Substitutions in a helical minibinder against a recombinase catalytic domain

The target was a protein containing a resolvase/invertase-type recombinase catalytic domain, and the sequence used may represent just one domain. Its site was a largely helical surface rich in leucine, bordered by charged side chains and a loop.

Target sequence: MRAICFIQEVKSGDLTMRQQILICRKALRKLRWPCVQEVYAQAGTEDQPLSLRPGMADLLRAAADGEADVLIVVDAEHLHCGRPELEGLIASLLCYGIHTFGVKCGWIEPGGRHWMALPNYDSEV

The starting binder had 66 residues and met the site with two helices: SPEEEFEKYQEEAIKKGWKELNEFLKKYKKAKKEDKEKVFNEYLKKTKEARDEYNRVKEEYEKAVA

This is the structural model for those sequences.
Amino acid sequence: MRAICFIQEVKSGDLTMRQQILICRKALRKLRWPCVQEVYAQAGTEDQPLSLRPGMADLLRAAADGEADVLIVVDAEHLHCGRPELEGLIASLLCYGIHTFGVKCGWIEPGGRHWMALPNYDSEV
Amino acid sequence: SPEEEFEKYQEEAIKKGWKELNEFLKKYKKAKKEDKEKVFNEYLKKTKEARDEYNRVKEEYEKAVA
Repeated sequence: MRAICFIQEVKSGDLTMRQQILICRKALRKLRWPCVQEVYAQAGTEDQPLSLRPGMADLLRAAADGEADVLIVVDAEHLHCGRPELEGLIASLLCYGIHTFGVKCGWIEPGGRHWMALPNYDSEV
Repeated sequence: SPEEEFEKYQEEAIKKGWKELNEFLKKYKKAKKEDKEKVFNEYLKKTKEARDEYNRVKEEYEKAVA
């Protein structure tokens, strides 16, 4: 699978940007999935809507060009967004044949158990 | 209250962001090869402007509740 990494840095998270990069790269090597792009969002951007964060446009362009098969993150919570936004991203990427994989949690699917570990900003979604 | 107003703003910003994202993906996929870079750069500029506006509104909210 051709993989894109998306790394959200936060100042007081459990993992630094470097730690997240190394975790994702190690997993990609074990899975033998080529990394075609690494995309980063710096600390201070995690409060922004997910669609507006730095690097998201590059991820979406790669999706539209059919250049990737999987988005890889360390865990679902490392996108630092609520469930409605995470579901929106995953659904949008699936329209282009891109699945989402968490190194620590496995495949991330709409309505999966890993959604329950995220902050719920809107229970109506 | 300032909290409720900002929460409403956040919800609208998220909805608008997804709408514009989907419009970009459709336009980009249909664009000619020589035009794709222009379509991408235009979207990148729009997202930067939207991001700057969001940060400005958030800063105003933070001052109001400080």

All structures and binding outcomes described here were computed by a predictive model, and none was measured. Each candidate was built from the reference, the best design up to that point, and compared with it. Substitutions always refer to the binder.

Taken together, Ala13Val + Lys30Asn + Glu59Ala appeared to favor predicted binding, and this candidate became the reference. In the first helix, Ala13 had only grazed target Pro49, whereas valine packed against it. Positions 30 and 59 made no lasting contact before or after. Elsewhere, binder Lys29 gained contact with target Tyr96, and binder Arg51 with target Pro54. Better nonpolar cover for the proline is a plausible explanation, though valine was not tested alone.

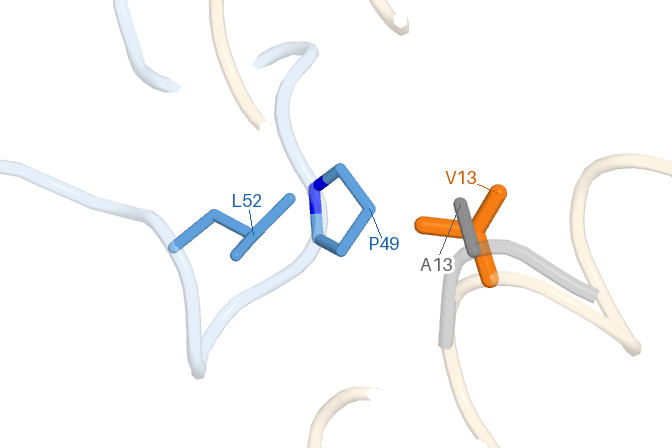
Ala13Val beside target Pro49 and Leu52, with the old side chain gray, the new one orange and target residues blue. Dashes in these pictures mark polar contacts in a single prediction; the text follows the consensus of the predictions, so the two can differ.

With Lys36Tyr in place, predicted binding fell sharply. Lys36, in the second helix, had brushed target Asp65, and the tyrosine candidate could not be placed reliably. Trading a positive charge for a bulky ring near that acid may have been costly, but there was no trustworthy geometry to check.

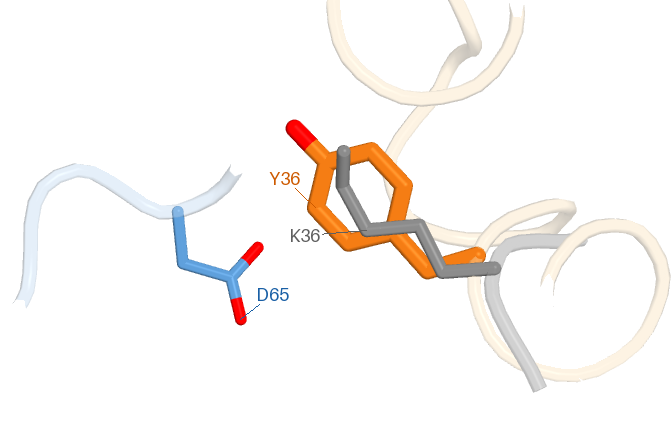
Lys36Tyr with target Asp65.

The next candidate modeled was Gln10Glu, which appeared to enhance binding and was carried forward. Gln10, in the first helix, had no persistent partner, while glutamate just reached target Asp47. A faint contact between two acids does not explain the gain.

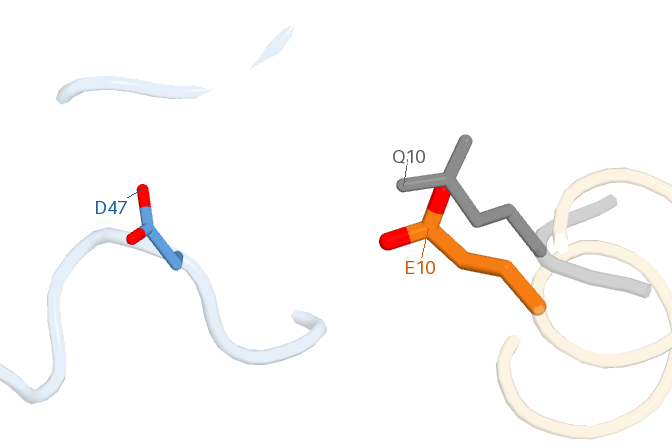
Gln10Glu with target Asp47.

According to the structural model, Leu44Pro greatly decreased binding. Leu44 had made only glancing contact with target Ala57, and proline lost it. Contacts also shifted along the binder's first helix: Trp18 exchanged target Glu85 for Leu50 and Ser51, binder Leu21 lost target Ser51, and binder Phe24 lost target Leu60. Proline lacks the amide hydrogen a helix needs, so it probably distorted the second helix and unsettled its neighbor.

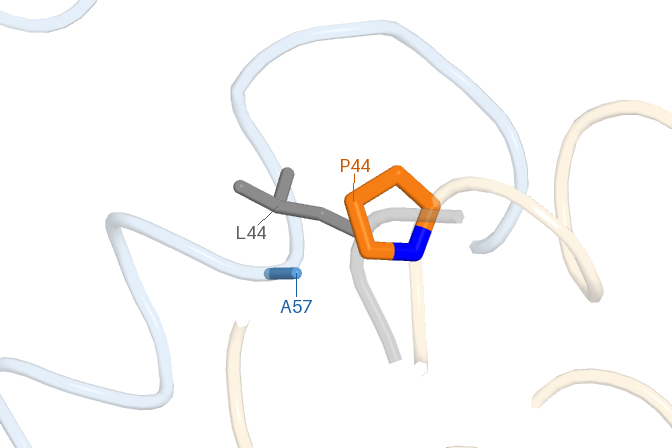
Leu44Pro with target Ala57.

As a group, Leu21Ser + Arg51Val + Tyr54Glu appeared to disfavor modeled binding. Serine kept little of leucine's packing against target Ser51 and Leu60. In the second helix, valine rested on target Leu52 but lost arginine's hydrogen bond to that residue's backbone and its packing with target Gln48 and Pro54. Glutamate retained target Pro49, giving up tyrosine's contact with Gln48 and its hydrogen bond to the Asp47 backbone. Any of these losses could have contributed.

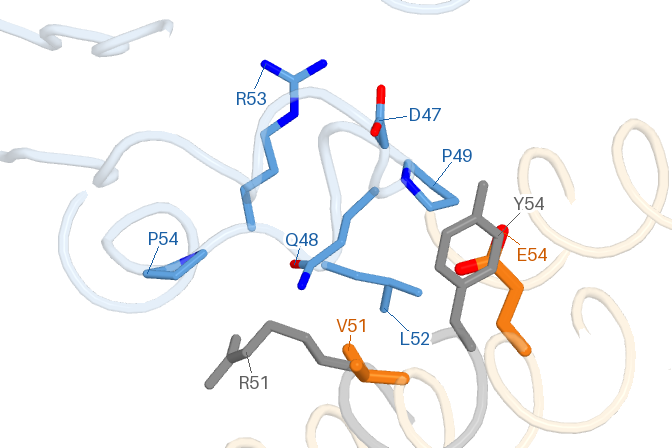
Arg51Val and Tyr54Glu among target Asp47, Gln48, Pro49, Leu52, Arg53 and Pro54.

With Ala50Ile in the second helix, computed binding fell. Both side chains lay against target Leu52, but binder Leu21 now lost target Ser51. I suspect alanine already filled the space, and the branched side chain nudged the surfaces apart.

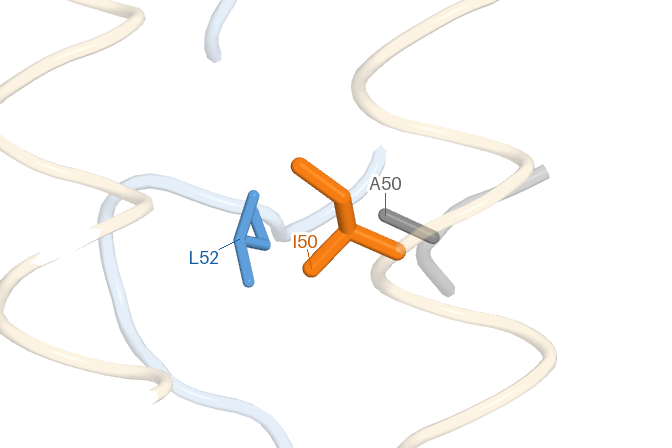
Ala50Ile with target Leu52.

Val13Ile was modeled next and appeared to leave binding essentially unaffected, so valine stayed. In this reference Val13 only skimmed target Pro49 and Leu52, and isoleucine did the same. The extra carbon apparently found nothing more to cover.

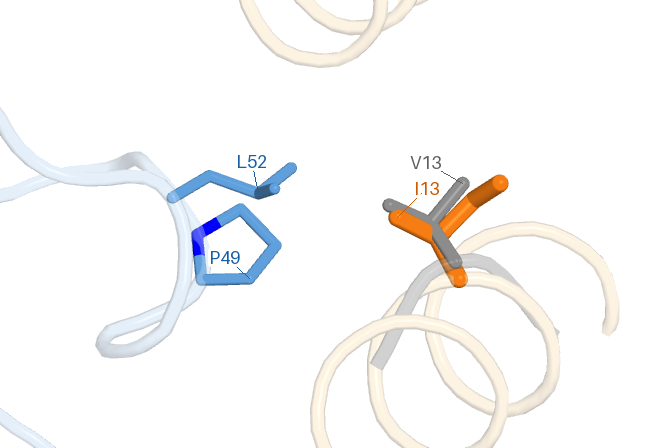
Val13Ile beside target Pro49 and Leu52.

The model indicated that Arg51Glu + Lys58Asn decreased binding severely. Glu51 packed against target Gln48 and hydrogen-bonded to it, but lost Pro54 and the bond to the Leu52 backbone. Farther along the second helix, Asn58 gave up lysine's contact with target Asp47. A carboxylate cannot donate a hydrogen bond to a backbone carbonyl, and removing positive charge near target Asp47 may have added to the cost.

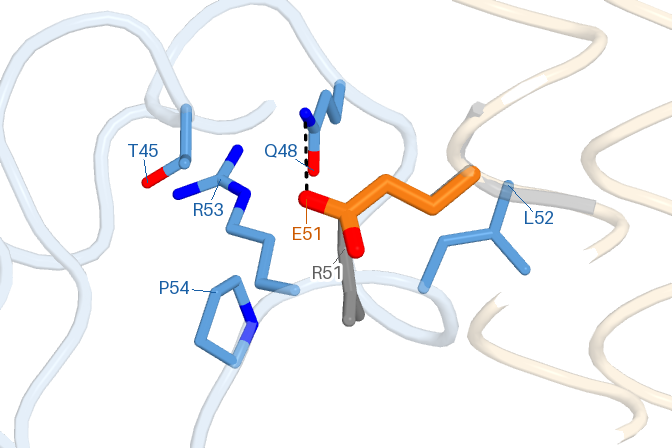
Arg51Glu among target Thr45, Gln48, Leu52, Arg53 and Pro54.

In combination, Tyr28Asn + Phe40Glu + Thr47Ser appeared to disfavor predicted binding strongly, and no dependable bound arrangement emerged. Tyr28 had lain against target Arg61, Ala64 and Asp65, hydrogen-bonding to the last, while Phe40 had covered target Ala57, Asp58 and Arg61. Thr47 had only lightly met target Ser51 and Leu52. Removing a ring from each helix and placing an acid near target Asp58 seem the likeliest causes, although the effects were not separated.

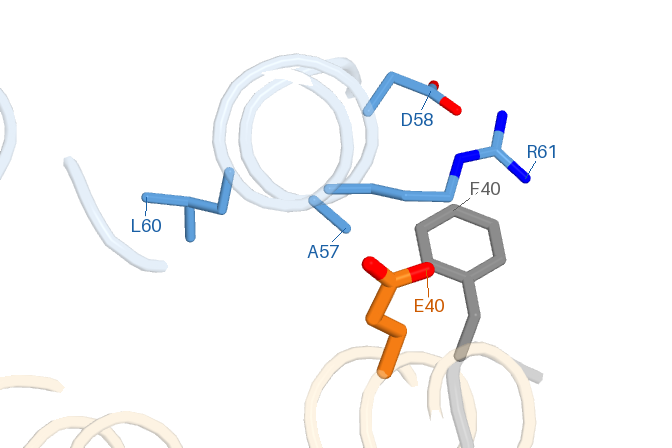
Phe40Glu, laid onto the earlier design's pose, with target Ala57, Asp58, Leu60 and Arg61.

With Phe40Tyr in place, predicted binding stayed about level, and the reference was unchanged. The ring still covered target Ala57, Asp58 and Arg61, and tyrosine added a hydrogen bond to Asp58. That bond may only have repaid the cost of displacing water.

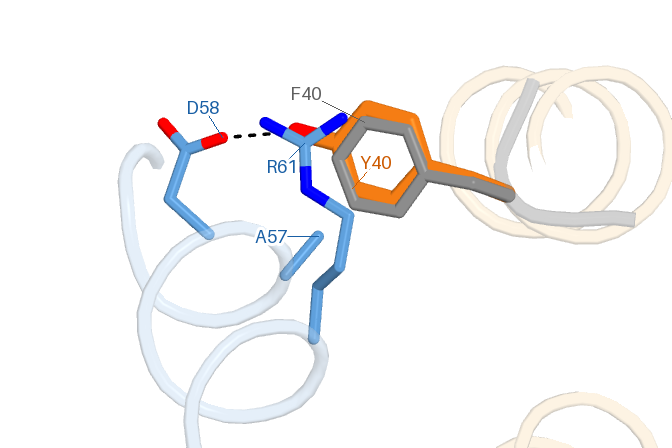
Phe40Tyr with target Ala57, Asp58 and Arg61.

When Arg51Trp + Asn55Lys was modeled, it appeared to impair binding badly, leaving the binder's position uncertain. Arg51 had hydrogen-bonded to the backbone of target Leu52, and Asn55, one turn along, to target Gln48. A rigid indole probably cannot copy arginine's reach, and lysine may be too long to replace asparagine there.

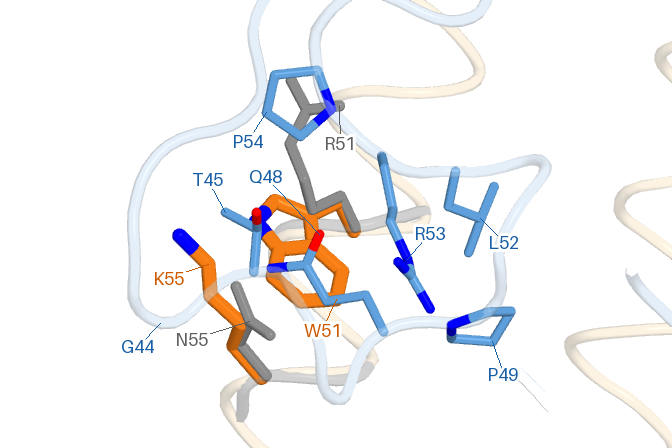
Arg51Trp + Asn55Lys, laid onto the earlier design's pose, with target Gly44, Thr45, Gln48, Pro49, Leu52, Arg53 and Pro54.

According to the structural model, Leu25Ala greatly increased binding, and it became the reference. Alanine kept leucine's partners, target Leu60 and Tyr96. Along the same first helix, Trp18 gained target Leu50 and Ser51, and Leu21 gained target Met56, although binder Phe24 lost target Leu60. The leucine had probably been propping the helix away from the surface, and trimming it let the neighboring side chains settle in.

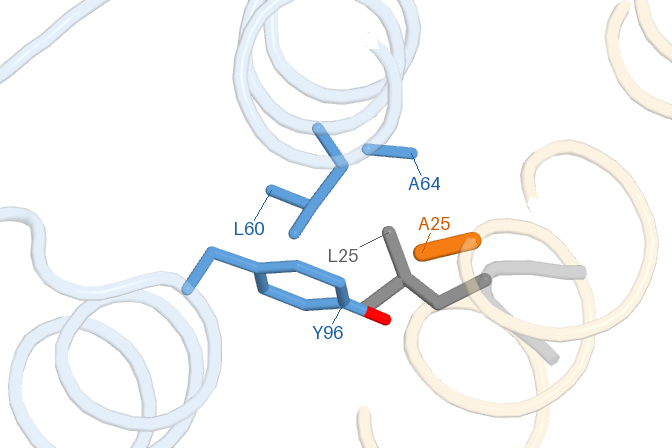
Leu25Ala with target Leu60, Ala64 and Tyr96.

Taken as a set, Glu3Lys + Val13Asp + Lys36Arg appeared to disfavor computed binding heavily. Position 3 stayed out of contact, and Arg36 turned lysine's faint approach to target Asp65 into a salt bridge. Asp13, like valine, grazed target Pro49 and Leu52, but binder Ile14, Trp18 and Arg51 lost target Pro49, Glu85 and Pro54, respectively. A charge beside that nonpolar patch may have disturbed the packing, and the new salt bridge did not rescue the candidate.

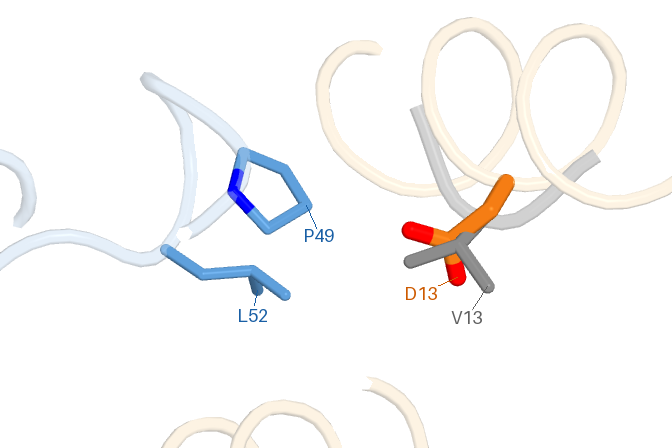
Val13Asp beside target Pro49 and Leu52.

With Lys26His + Lys29Arg + Arg51Lys in place, expected binding fell. In the first helix, His26 formed a backbone hydrogen bond with target Tyr96, which lysine had merely brushed, and position 29 stayed at the fringe of target Ala64 and Tyr96. Lys51 lost arginine's hydrogen bond and only skimmed target Gln48, Leu52 and Pro54. Binder Ile14, Trp18 and Tyr28 also lost some packing, while Phe24 gained target Arg61. Positive charge alone may be insufficient at position 51, though the accompanying substitutions cloud that inference.

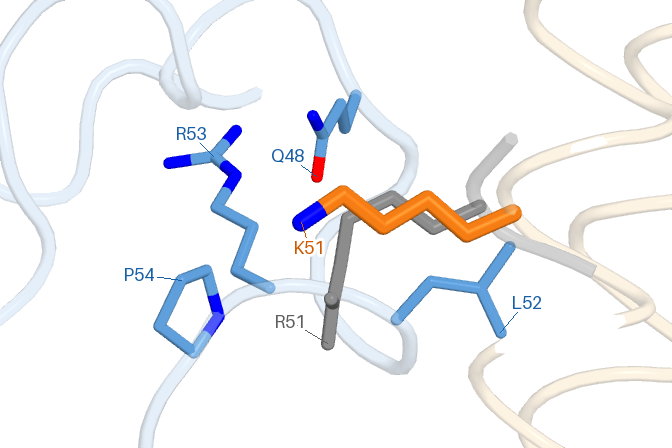
Arg51Lys among target Gln48, Leu52, Arg53 and Pro54.

Modeled alone, Lys26Ala appeared to leave binding much the same and was not kept. Both residues made only marginal contact with target Tyr96, suggesting that the lysine side chain contributed little.

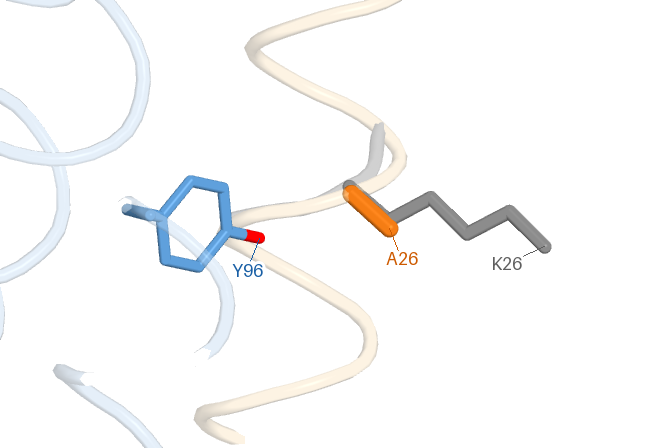
Lys26Ala with target Tyr96.

In the structural model, Asn22Ser decreased binding. Asn22, in the first helix, had hydrogen-bonded to target Ser92, whereas serine only grazed target Tyr96. Binder Leu21 lost target Met56, and binder Phe24 moved from target Ala57 to Leu60. Serine was probably too short to maintain a bond that helped seat the helix.

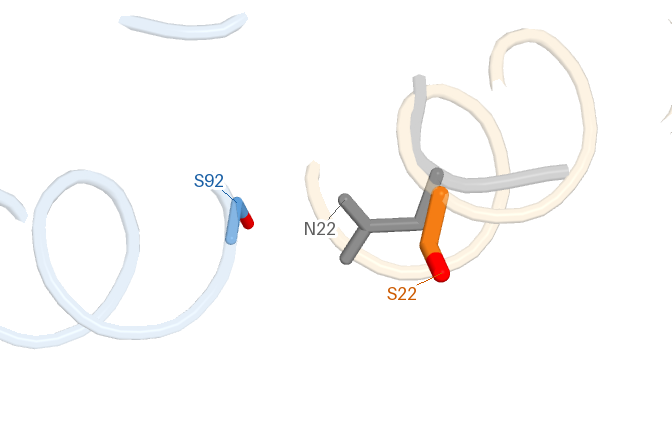
Asn22Ser with target Ser92.

Taken as a pair, Thr47Ala + Asn55Asp appeared to favor predicted binding, and both were kept. Alanine loosened threonine's packing against target Leu52, while binder Arg51 gained packing there. Asn55 had by now only a tenuous contact with target Gln48, but aspartate packed against it and formed a hydrogen bond. A carboxylate is a good acceptor for a glutamine amide, and alanine may have made room for the arginine, so either could account for the gain.

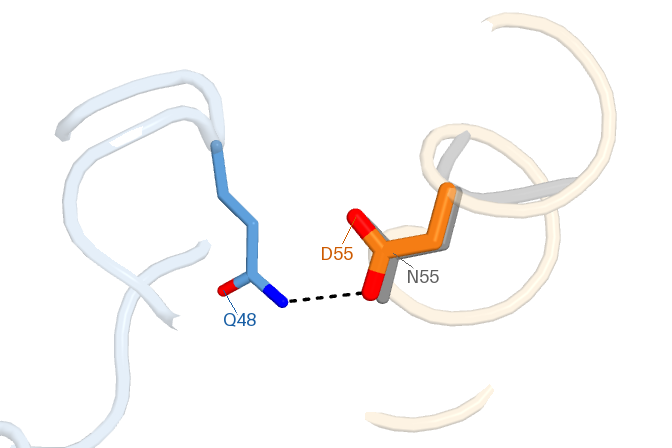
Asn55Asp with target Gln48.

That candidate was the best overall, with a confidently modeled interface and far better predicted binding than the start. It carried Gln10Glu + Ala13Val + Leu25Ala + Lys30Asn + Thr47Ala + Asn55Asp + Glu59Ala.

Final sequence: SPEEEFEKYEEEVIKKGWKELNEFAKKYKNAKKEDKEKVFNEYLKKAKEARDEYDRVKAEYEKAVA

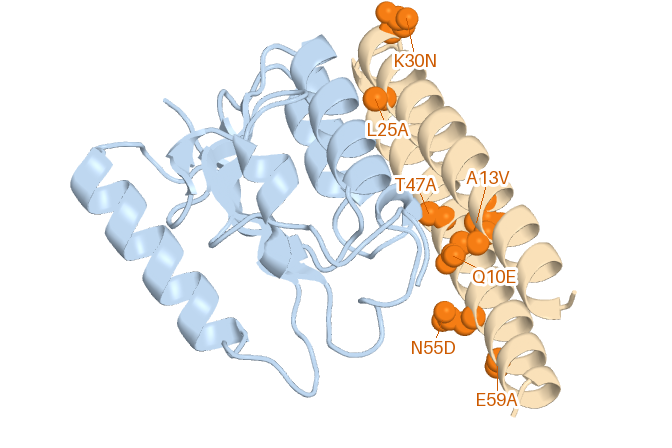
The whole final complex, with the target pale blue, the binder pale orange and side chains that differ from the start as orange spheres.

The predictions favored a closely seated, mostly nonpolar first helix. Binder Ile14 covered target Pro49 and Glu85, binder Trp18 spanned target Leu50, Ser51, Glu85, Gly88 and Leu89, and binder Leu21 reached target Met56 and Leu60, though positions 14 and 18 were never varied. Alanine was preferred to a larger aliphatic residue at binder positions 25 and 50. Aromatic rings at 28 and 40 covered the target helix around Arg61, with phenylalanine and tyrosine serving about equally at 40.

Among the binder's polar residues, the predictions favored Asn22 facing target Ser92, and Glu10 for reasons that remained unclear. Combined substitutions also pointed to Arg51 at the backbone of target Leu52, Tyr54 over target Gln48 and Pro49, and Asp55 at target Gln48 when paired with binder Ala47. Position 13 accepted valine or isoleucine. The changes to avoid were proline at 44, tyrosine at 36, extra bulk where alanine fitted and, less certainly, acids at 13 or 40 and replacement of Arg51.